# Substitutions in a minibinder against HPr

The target is the phosphocarrier protein HPr.

Target sequence: MYEKTVVVKNKTGLHARPAAMFVQTANKFKSEIFIEKEGKKVNAKSIMGVMSLAVSQGTTITISAQGEDEKDAVEALVELVESKFGEE

Starting binder sequence: HNLSEESRKQLDELKELAKYYQEHPEEISFEILEELAREIAQEIAKEVGRPVKLSVWVNGNWVTVYVDKDGNYELETGEDENLEEAGYKLEIQ

Modelled complex:
Amino acid sequence: MYEKTVVVKNKTGLHARPAAMFVQTANKFKSEIFIEKEGKKVNAKSIMGVMSLAVSQGTTITISAQGEDEKDAVEALVELVESKFGEE
Amino acid sequence: HNLSEESRKQLDELKELAKYYQEHPEEISFEILEELAREIAQEIAKEVGRPVKLSVWVNGNWVTVYVDKDGNYELETGEDENLEEAGYKLEIQ
């Protein structure tokens, strides 16, 4: 298992487009992947799961994965969050 | 029907995603759109206790989810030349 914590800094948080991008990226990996906010942990490959967390700007999340590509999966998702999903 | 605030927010998210895809056709993932529509339809069917039909479309391509009272679903896809802007339609049966 591999995990990292990151702060969401894009203005819209994990809604609509950013959530879709997050899930699409997660789906590229074979590992089981989870995202957690304030003790609520959901499958990162579930679009409705991710949106239900209601992650807003400034929220700290933990991204975790377990599988043969677990490190690559977590690193890719953290990079996506840190790049603010391409938002300005 | 008077949907919960949560269900209305979920439908708004669906519409916003469809609008984004219409403006960025190279990024479209119909798998994501289908999954979101399906899960929303299942939650609404559970909330209202009746079968639900939820359609969403982008650039003339549509996905429709039929959910029965027990949460089982079927998907259909197709094209409709009259669909100009991204949108959705909910029918509670």
């Amino acid at each position: 298992m591999y995990e990292k914590t990151v702060v969401v800094k894009n203005k819209t948080g994990l809604h609509a487009r950013p959530a879709a991008m997050f899930v699409q990226t997660a789906n590229k990996f074979k590992s089981e992947i989870f995202i957690e906010k304030e003790g609520k942990k959901v499958n990162a490959k579930s679009i409705m799961g991710v949106m239900s967390l209601a992650v807003s700007q400034g929220t700290t999340i933990t991204i975790s994965a377990q599988g043969e590509d677990e490190k690559d999966a977590v690193e890719a998702l953290v990079e996506l969050v840190e790049s603010k999903f391409g938002e300005e | 029907h008077n949907l919960s605030e949560e269900s209305r927010k979920q439908l708004d998210e669906l519409k916003e995603l469809a609008k984004y895809y219409q403006e960025h056709p190279e990024e479209i993932s119909f798998e994501i759109l289908e999954e979101l529509a399906r899960e929303i339809a299942q939650e609404i069917a559970k909330e209202v206790g009746r079968p639900v039909k939820l359609s969403v479309w982008v650039n003339g391509n549509w996905v429709t989810v039929y959910v029965d009272k027990d949460g089982n679903y079927e998907l259909e896809t197709g094209e409709d030349e009259n669909l100009e802007e991204a949108g959705y339609k909910l029918e509670i049966q």

All structures and binding outcomes described here are computed predictions, not measurements.

## 1. Q10F and E35Q

Should the binder substitutions Q10F and E35Q be avoided? No, they greatly boost predicted binding. In helix 1, Q10 touches only target M48, whereas F10 also reaches M51 and S52. In helix 2, Q35 keeps the contact with target I47 and adds a hydrogen bond to the K45 backbone, while binder E39 gains one to target S46. Both the aromatic packing and the new polar links may help. This variant becomes the parent.

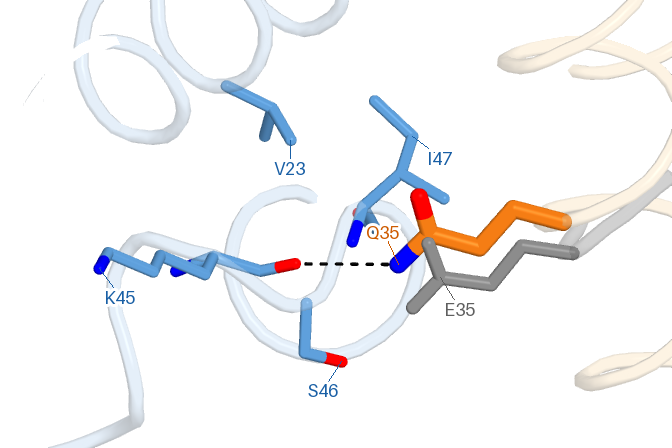
E35Q, with the old side chain gray, the new one orange, and target V23, K45, S46 and I47 blue. These views use one predicted model apiece and draw its polar contacts as dashes; the discussion ignores those that don't recur across predictions.

## 2. F10Y and E43L

Does the variant with F10Y and E43L gain or lose affinity? It is predicted to lose affinity, so the parent stays. Y10 still lies against target M48 and M51 but leaves S52. In helix 2, L43 touches target M48 just as E43 does. The added hydroxyl may suit the methionines poorly, though losing the glutamate could also matter.

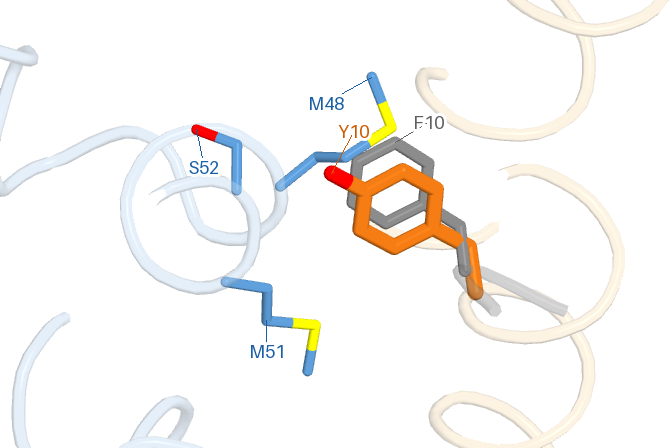
F10Y beside target M48, M51 and S52.

## 3. F10Y and V63A

Is F10Y with V63A likely to strengthen binding? No, the pair is predicted to weaken it and is dropped. Here Y10 keeps the contacts with target M48, M51 and S52, and binder position 63, in strand 2, has no steady target contact either way. The contacts do not explain the loss, although tyrosine is common to this variant and the previous one.

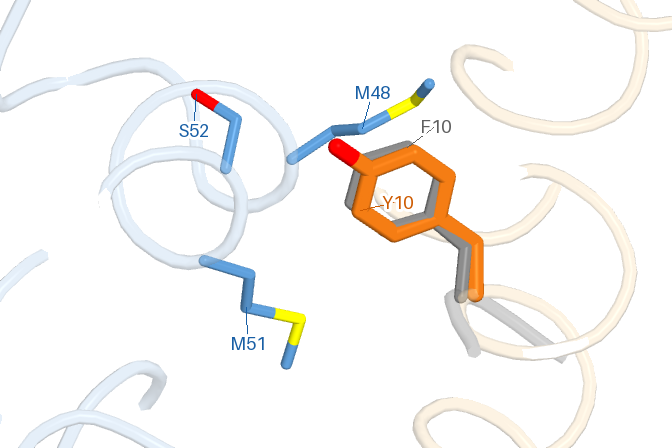
F10Y with target M48, M51 and S52.

## 4. E6T, Q35M and L36I

Should we expect E6T, Q35M and L36I to leave binding intact, or change it? Expect a change much for the worse. Binder M35 touches target V23, giving up I47 and the K45 backbone hydrogen bond. Its helix 2 neighbour I36 keeps target I47 but loses M48 and M51, and binder E39 loses its bond to target S46. Position 6 in helix 1 has no steady target contact, making the helix 2 substitutions the likelier causes.

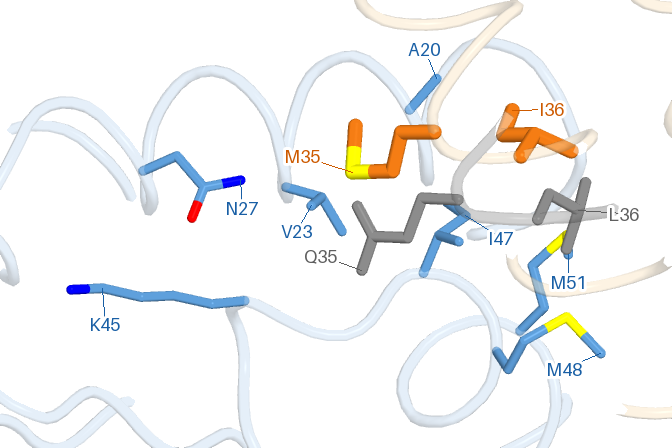
Q35M and L36I near target V23, K45, I47, M48 and M51.

## 5. L36Y and E39Q

Do L36Y and E39Q leave affinity intact? No, predicted affinity drops sharply. Binder Y36 touches target I47 and M51 but no longer M48. Binder Q39 keeps the hydrogen bond to the target M48 backbone and loses the one to S46. A neutral amide may grip this site less well than a carboxylate, or tyrosine may fit poorly in place of leucine.

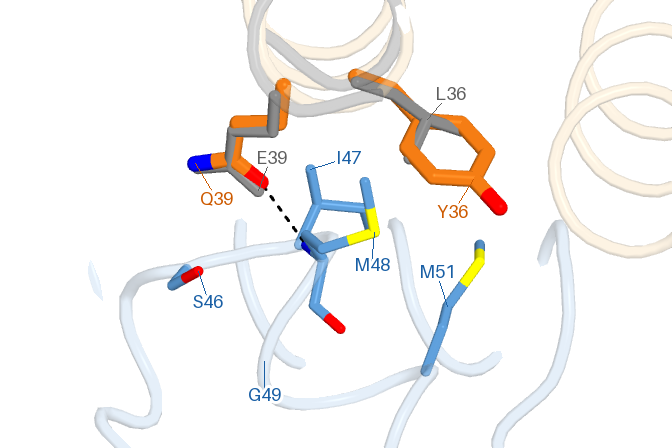
L36Y and E39Q near target S46, I47, M48 and M51.

## 6. F10T, E13L and E16W

How do F10T, E13L and E16W affect the bound state? The modelled complex is strongly destabilised. All three lie in helix 1. The small T10 retains only target M48, and L13 gives up the hydrogen bonds from E13 to target H15 and the A16 backbone, resting on M51 and S52. W16 settles against target A16 and M51, but binder L17 and Y20 lose target A20 and R17, respectively, suggesting that the helix sits differently.

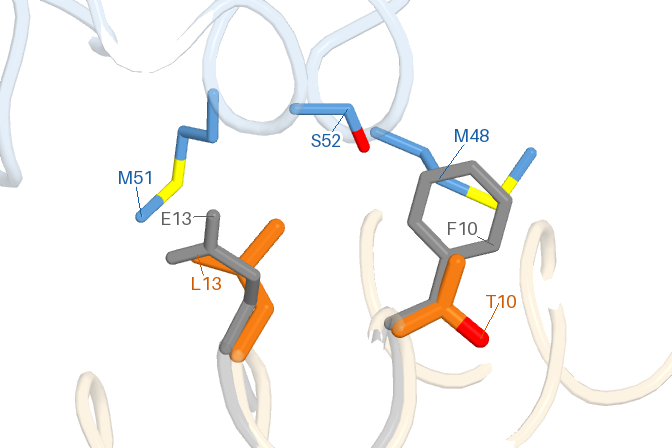
F10T and E13L near target M48, M51 and S52, with the old binder laid onto the new pose.

## 7. E13A, I40V and Y73W

Should E13A, I40V and Y73W be avoided? As a set, yes: predicted binding falls steeply. Binder A13 touches target M51 but cannot replace the glutamate's hydrogen bonds. In helix 2, V40 gains contact with target M48 while L36 loses it, and E39 loses its bond to target S46. W73, in strand 3, makes no steady target contact. Alanine may simply offer too little surface at position 13.

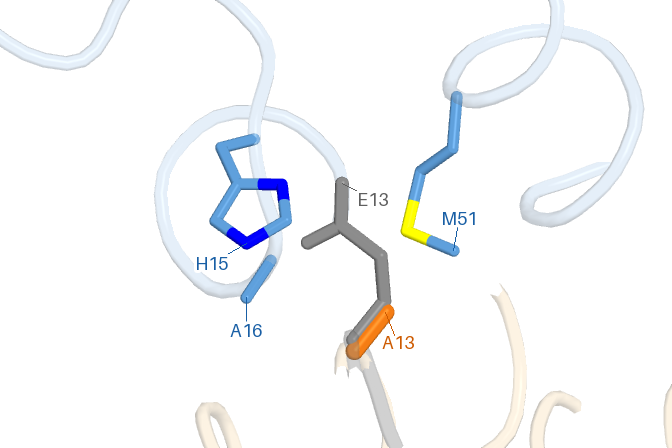
E13A beside target H15, A16 and M51.

## 8. F10R, E16W and L17E

Does the variant with F10R, E16W and L17E gain or lose affinity? It loses a great deal of predicted affinity. The binder cannot be placed reliably, so its new contacts are unknown. In the parent, F10 covers target M48, M51 and S52, and L17 rests on target A20. Placing charges against these largely nonpolar surfaces is a plausible cause.

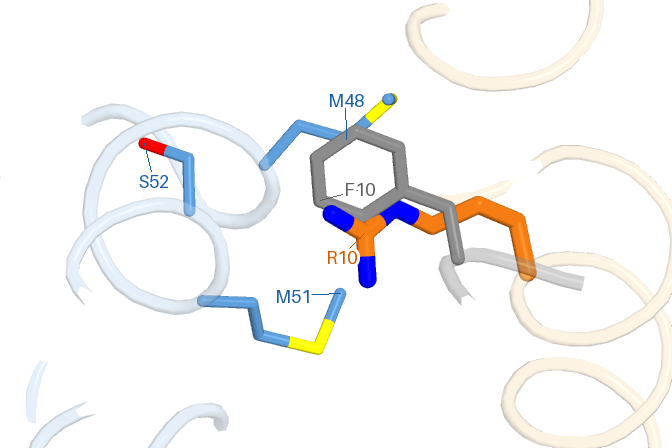
F10R with target M48, M51 and S52.

## 9. F10Y, E13V and V58A

Are F10Y, E13V and V58A likely to strengthen binding? Yes, predicted binding improves, and this variant becomes the parent. V13 trades the glutamate's hydrogen bonds for nonpolar contact with target A16, keeping M51. Binder L17 gains target A16 and R17, and the binder E27 backbone bonds to target Q24. Meanwhile Y10 loses target S52, and binder L36 loses target M48 and M51.

Position 58 in strand 1 has no steady target contact, and F10Y has so far accompanied losses, so valine is the likeliest contributor.

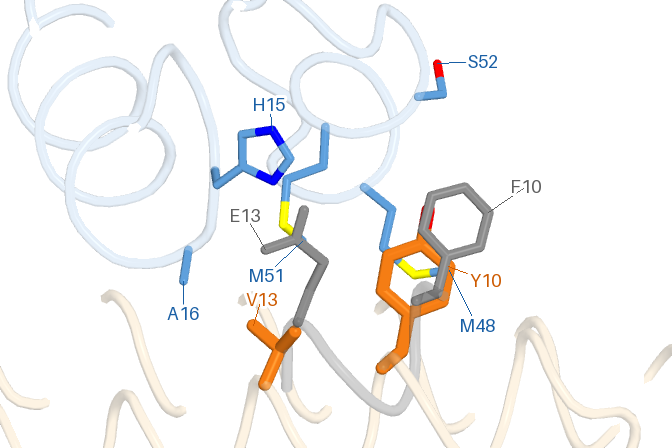
E13V and F10Y near target H15, A16, M48, M51 and S52.

## 10. V13F and L36I

Should we expect V13F and L36I to preserve binding, or alter it? Expect it to become much weaker. F13 adds target I47 to the valine's contacts, but binder I32 loses that residue, and binder L17 loses target A16 and R17. I36 touches target I47 as leucine does. The large ring may displace its neighbours, though L36I, also present in variant 4, could share the blame.

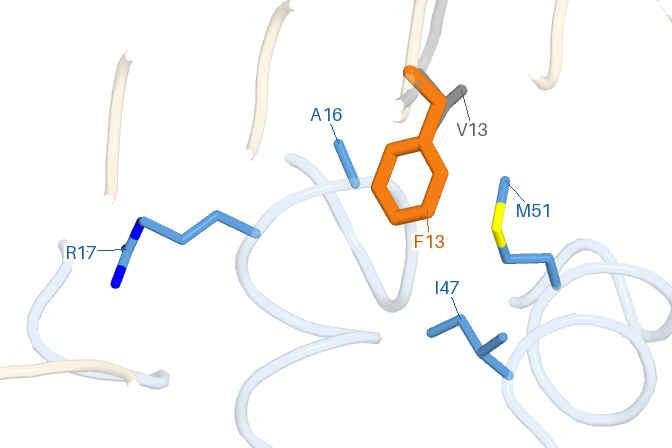
V13F beside target A16, R17, I47 and M51.

## 11. L36F and I40L

Do L36F and I40L leave affinity intact? Yes, predicted affinity is about the same, and the parent is kept. F36 reaches beyond target I47 to M48 and M51, and L40 rests on target M48, which I40 only grazes. Losses elsewhere may offset this: binder L17 leaves target R17, binder I32 leaves target I47, and binder S29 loses a hydrogen bond to target Q24.

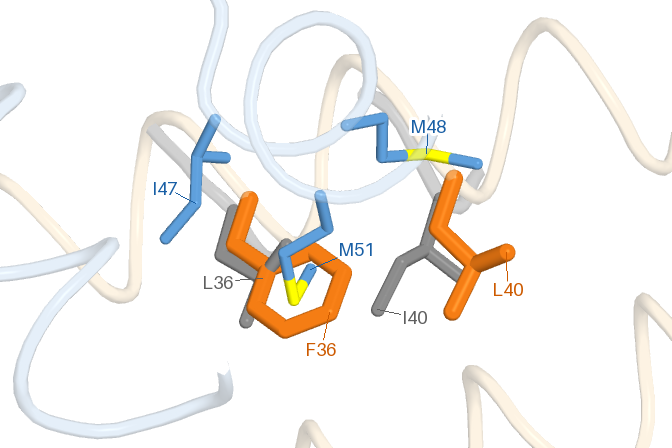
L36F and I40L beside target I47, M48 and M51.

## 12. E39Y and E43Y

What is the impact of E39Y and E43Y on the bound state? It is predicted to be greatly destabilised. Binder E39 nestles against target S46, I47 and M48 and hydrogen bonds to the I47 and M48 backbone. Y39 merely touches target M48, and Y43 loses steady contact with it. A carboxylate suits the exposed backbone NH groups at the start of a helix, an arrangement tyrosine probably cannot reproduce.

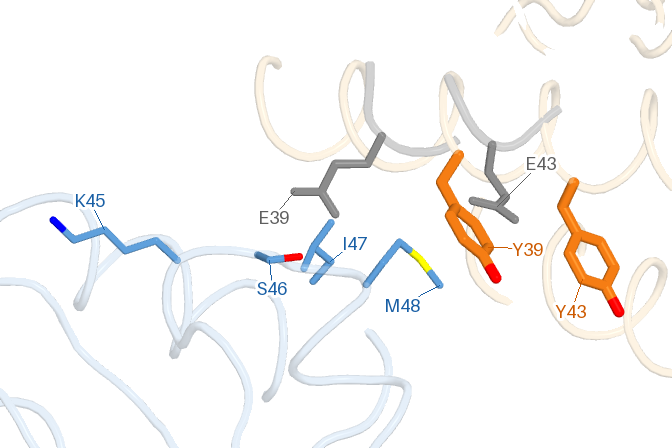
E39Y and E43Y near target K45, S46, I47 and M48.

## 13. I28A, I32L and E39N

Is the combination of I28A, I32L and E39N one to avoid? Yes, computed binding is far weaker. In the binder's loop, A28 loses the isoleucine's glancing contact with target M21 and Q24. In helix 2, L32 keeps target A20 and Q24 but loses V23 and I47. N39 loses the hydrogen bonds to the target backbone, perhaps because it is shorter and uncharged. Any of these could contribute.

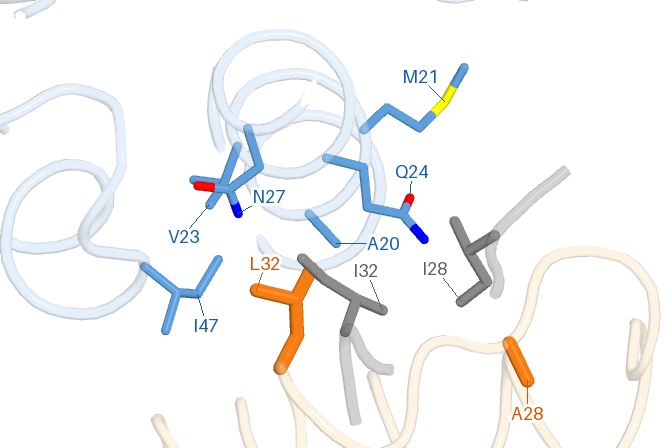
I28A and I32L near target A20, M21, V23, Q24 and I47.

## 14. L17F and Y20I

Does the binder gain or lose affinity with L17F and Y20I? It is predicted to lose affinity. In helix 1, F17 exchanges target R17 for I47, while I20 keeps target R17 and adds A16. Further along that helix, binder Y10 loses target M51 and binder V13 loses target A16, so the new side chains may disturb how the helix is seated.

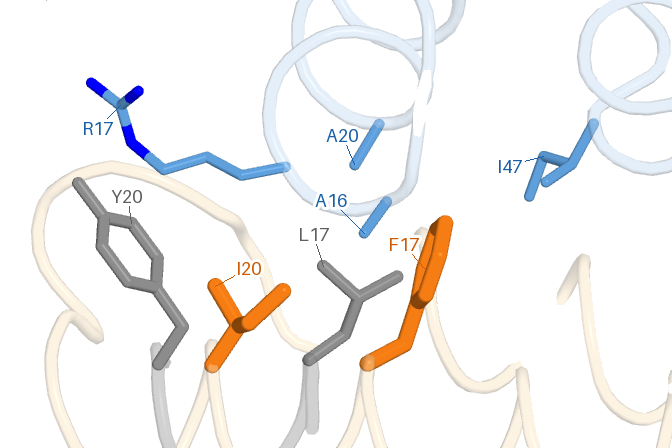
L17F and Y20I beside target A16, R17, A20 and I47.

## 15. Y10F and V63A

Is Y10F with V63A likely to strengthen binding? Yes, predicted binding improves, and this variant becomes the parent. F10 touches target M48 and M51 just as Y10 does, and A63 has no steady target contact, so contacts alone give no explanation. However, V63A also appears in variant 3, where the opposite swap at position 10 fares worse. This suggests that the methionine patch prefers a ring without a hydroxyl.

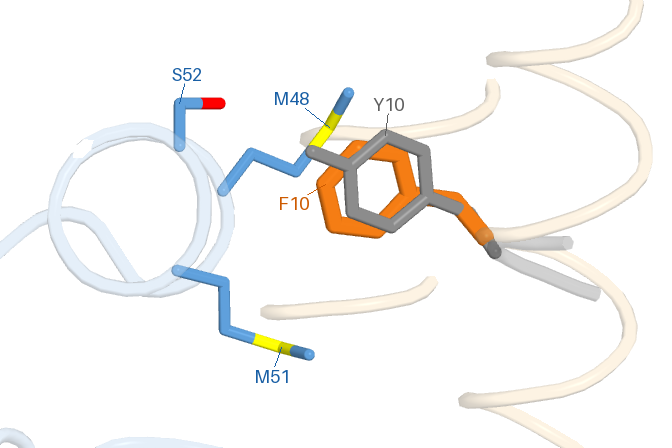
Y10F beside target M48, M51 and S52.

## 16. I32M, E39Y and I40V

Should we expect I32M, E39Y and I40V to leave binding as it is, or change it? Expect a large change for the worse. No reliable bound arrangement emerges. In the parent, I32 fits among target A20, V23, Q24 and I47, E39 bonds to target S46 and the adjoining backbone, and I40 only brushes target M48. Replacing I32 and E39 therefore seems likeliest to do the damage.

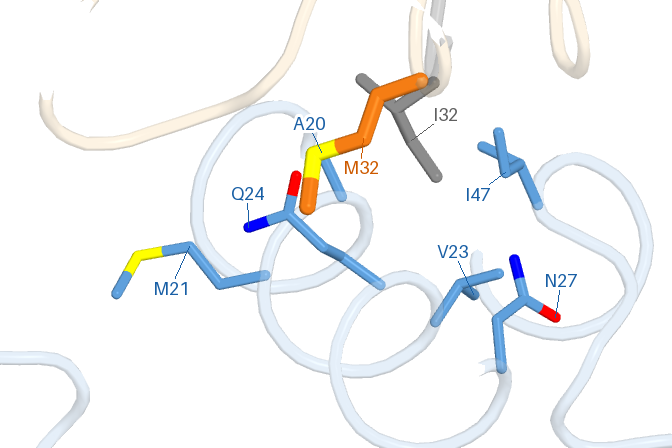
I32M near target A20, V23, Q24 and I47, with the variant laid onto the parent's pose.

## 17. Q35M and E39Y

Does affinity stay intact with Q35M and E39Y? No, predicted affinity falls sharply, and the binder's placement is again uncertain. In the parent, Q35 hydrogen bonds to target N27 and the K45 backbone, which methionine cannot replicate. With E39 also replaced, helix 2 probably loses its main polar anchors.

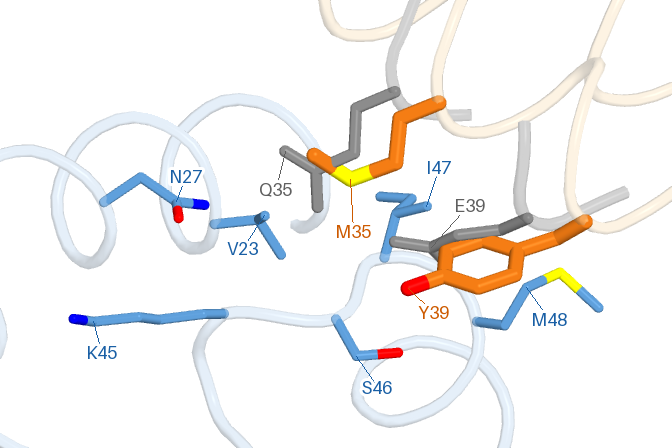
Q35M and E39Y with target N27, K45, S46, I47 and M48.

## 18. L17I and E39Y

How would you characterise the effect of L17I and E39Y on the bound state? The modelled complex is much less stable. I17 keeps the leucine's contacts with target A16 and A20. Y39 touches target M48 but loses the glutamate's hydrogen bonds. Bonds from binder E27 and S29 to target Q24, and from binder Q35 to target N27, also disappear. This points to E39Y, although it is never tested alone.

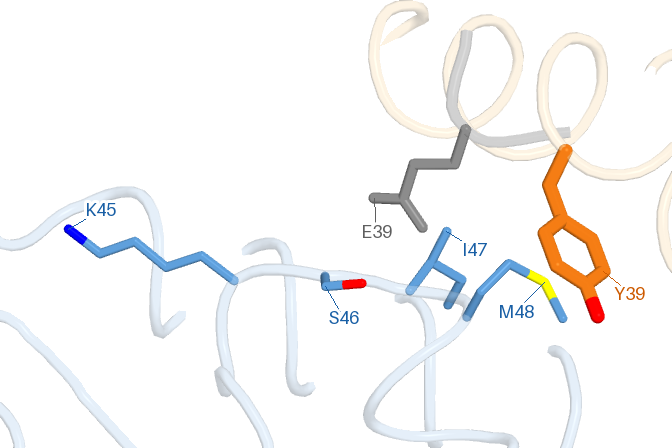
E39Y beside target K45, S46, I47 and M48.

## What HPr wants from a binder

The best design is variant 15, which carries Q10F, E13V, E35Q, V58A and V63A and is predicted to bind far better than the start.

Final binder sequence: HNLSEESRKFLDVLKELAKYYQEHPEEISFEILEQLAREIAQEIAKEVGRPVKLSVWANGNWATVYVDKDGNYELETGEDENLEEAGYKLEIQ

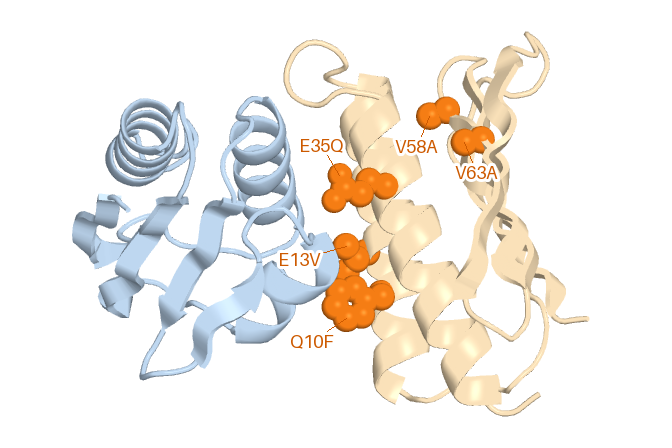
The final complex, with the target pale blue, the binder pale orange, and side chains that differ from the start as orange spheres.

Because every variant combines substitutions, preferences at single positions are inferences. On binder helix 1, the predictions favor a nonpolar face: phenylalanine at 10 against target M48 and M51, and a compact valine at 13 against target A16 and M51. They also favor retaining L17 against target A16 and A20, and Y20 against target R17.

On helix 2, they favor isoleucine at 32 among target A20, V23, Q24 and I47, glutamine at 35 bonding to target N27 and the K45 backbone, and glutamate at 39 bonding to target S46 and the I47 and M48 backbone. Leucine suits position 36, beside target I47, with phenylalanine tolerated alongside I40L. Binder loop residues E27 and S29 add hydrogen bonds to target Q24.

The clearest thing to avoid is replacing binder E39, since every variant that does so is predicted to bind far worse. The predictions also disfavor variants with charges at 10 and 17, alanine, leucine or phenylalanine at 13, methionine at 35, or isoleucine or tyrosine at 36. Extra contact from a larger side chain appears to bring no benefit when its neighbours lose theirs.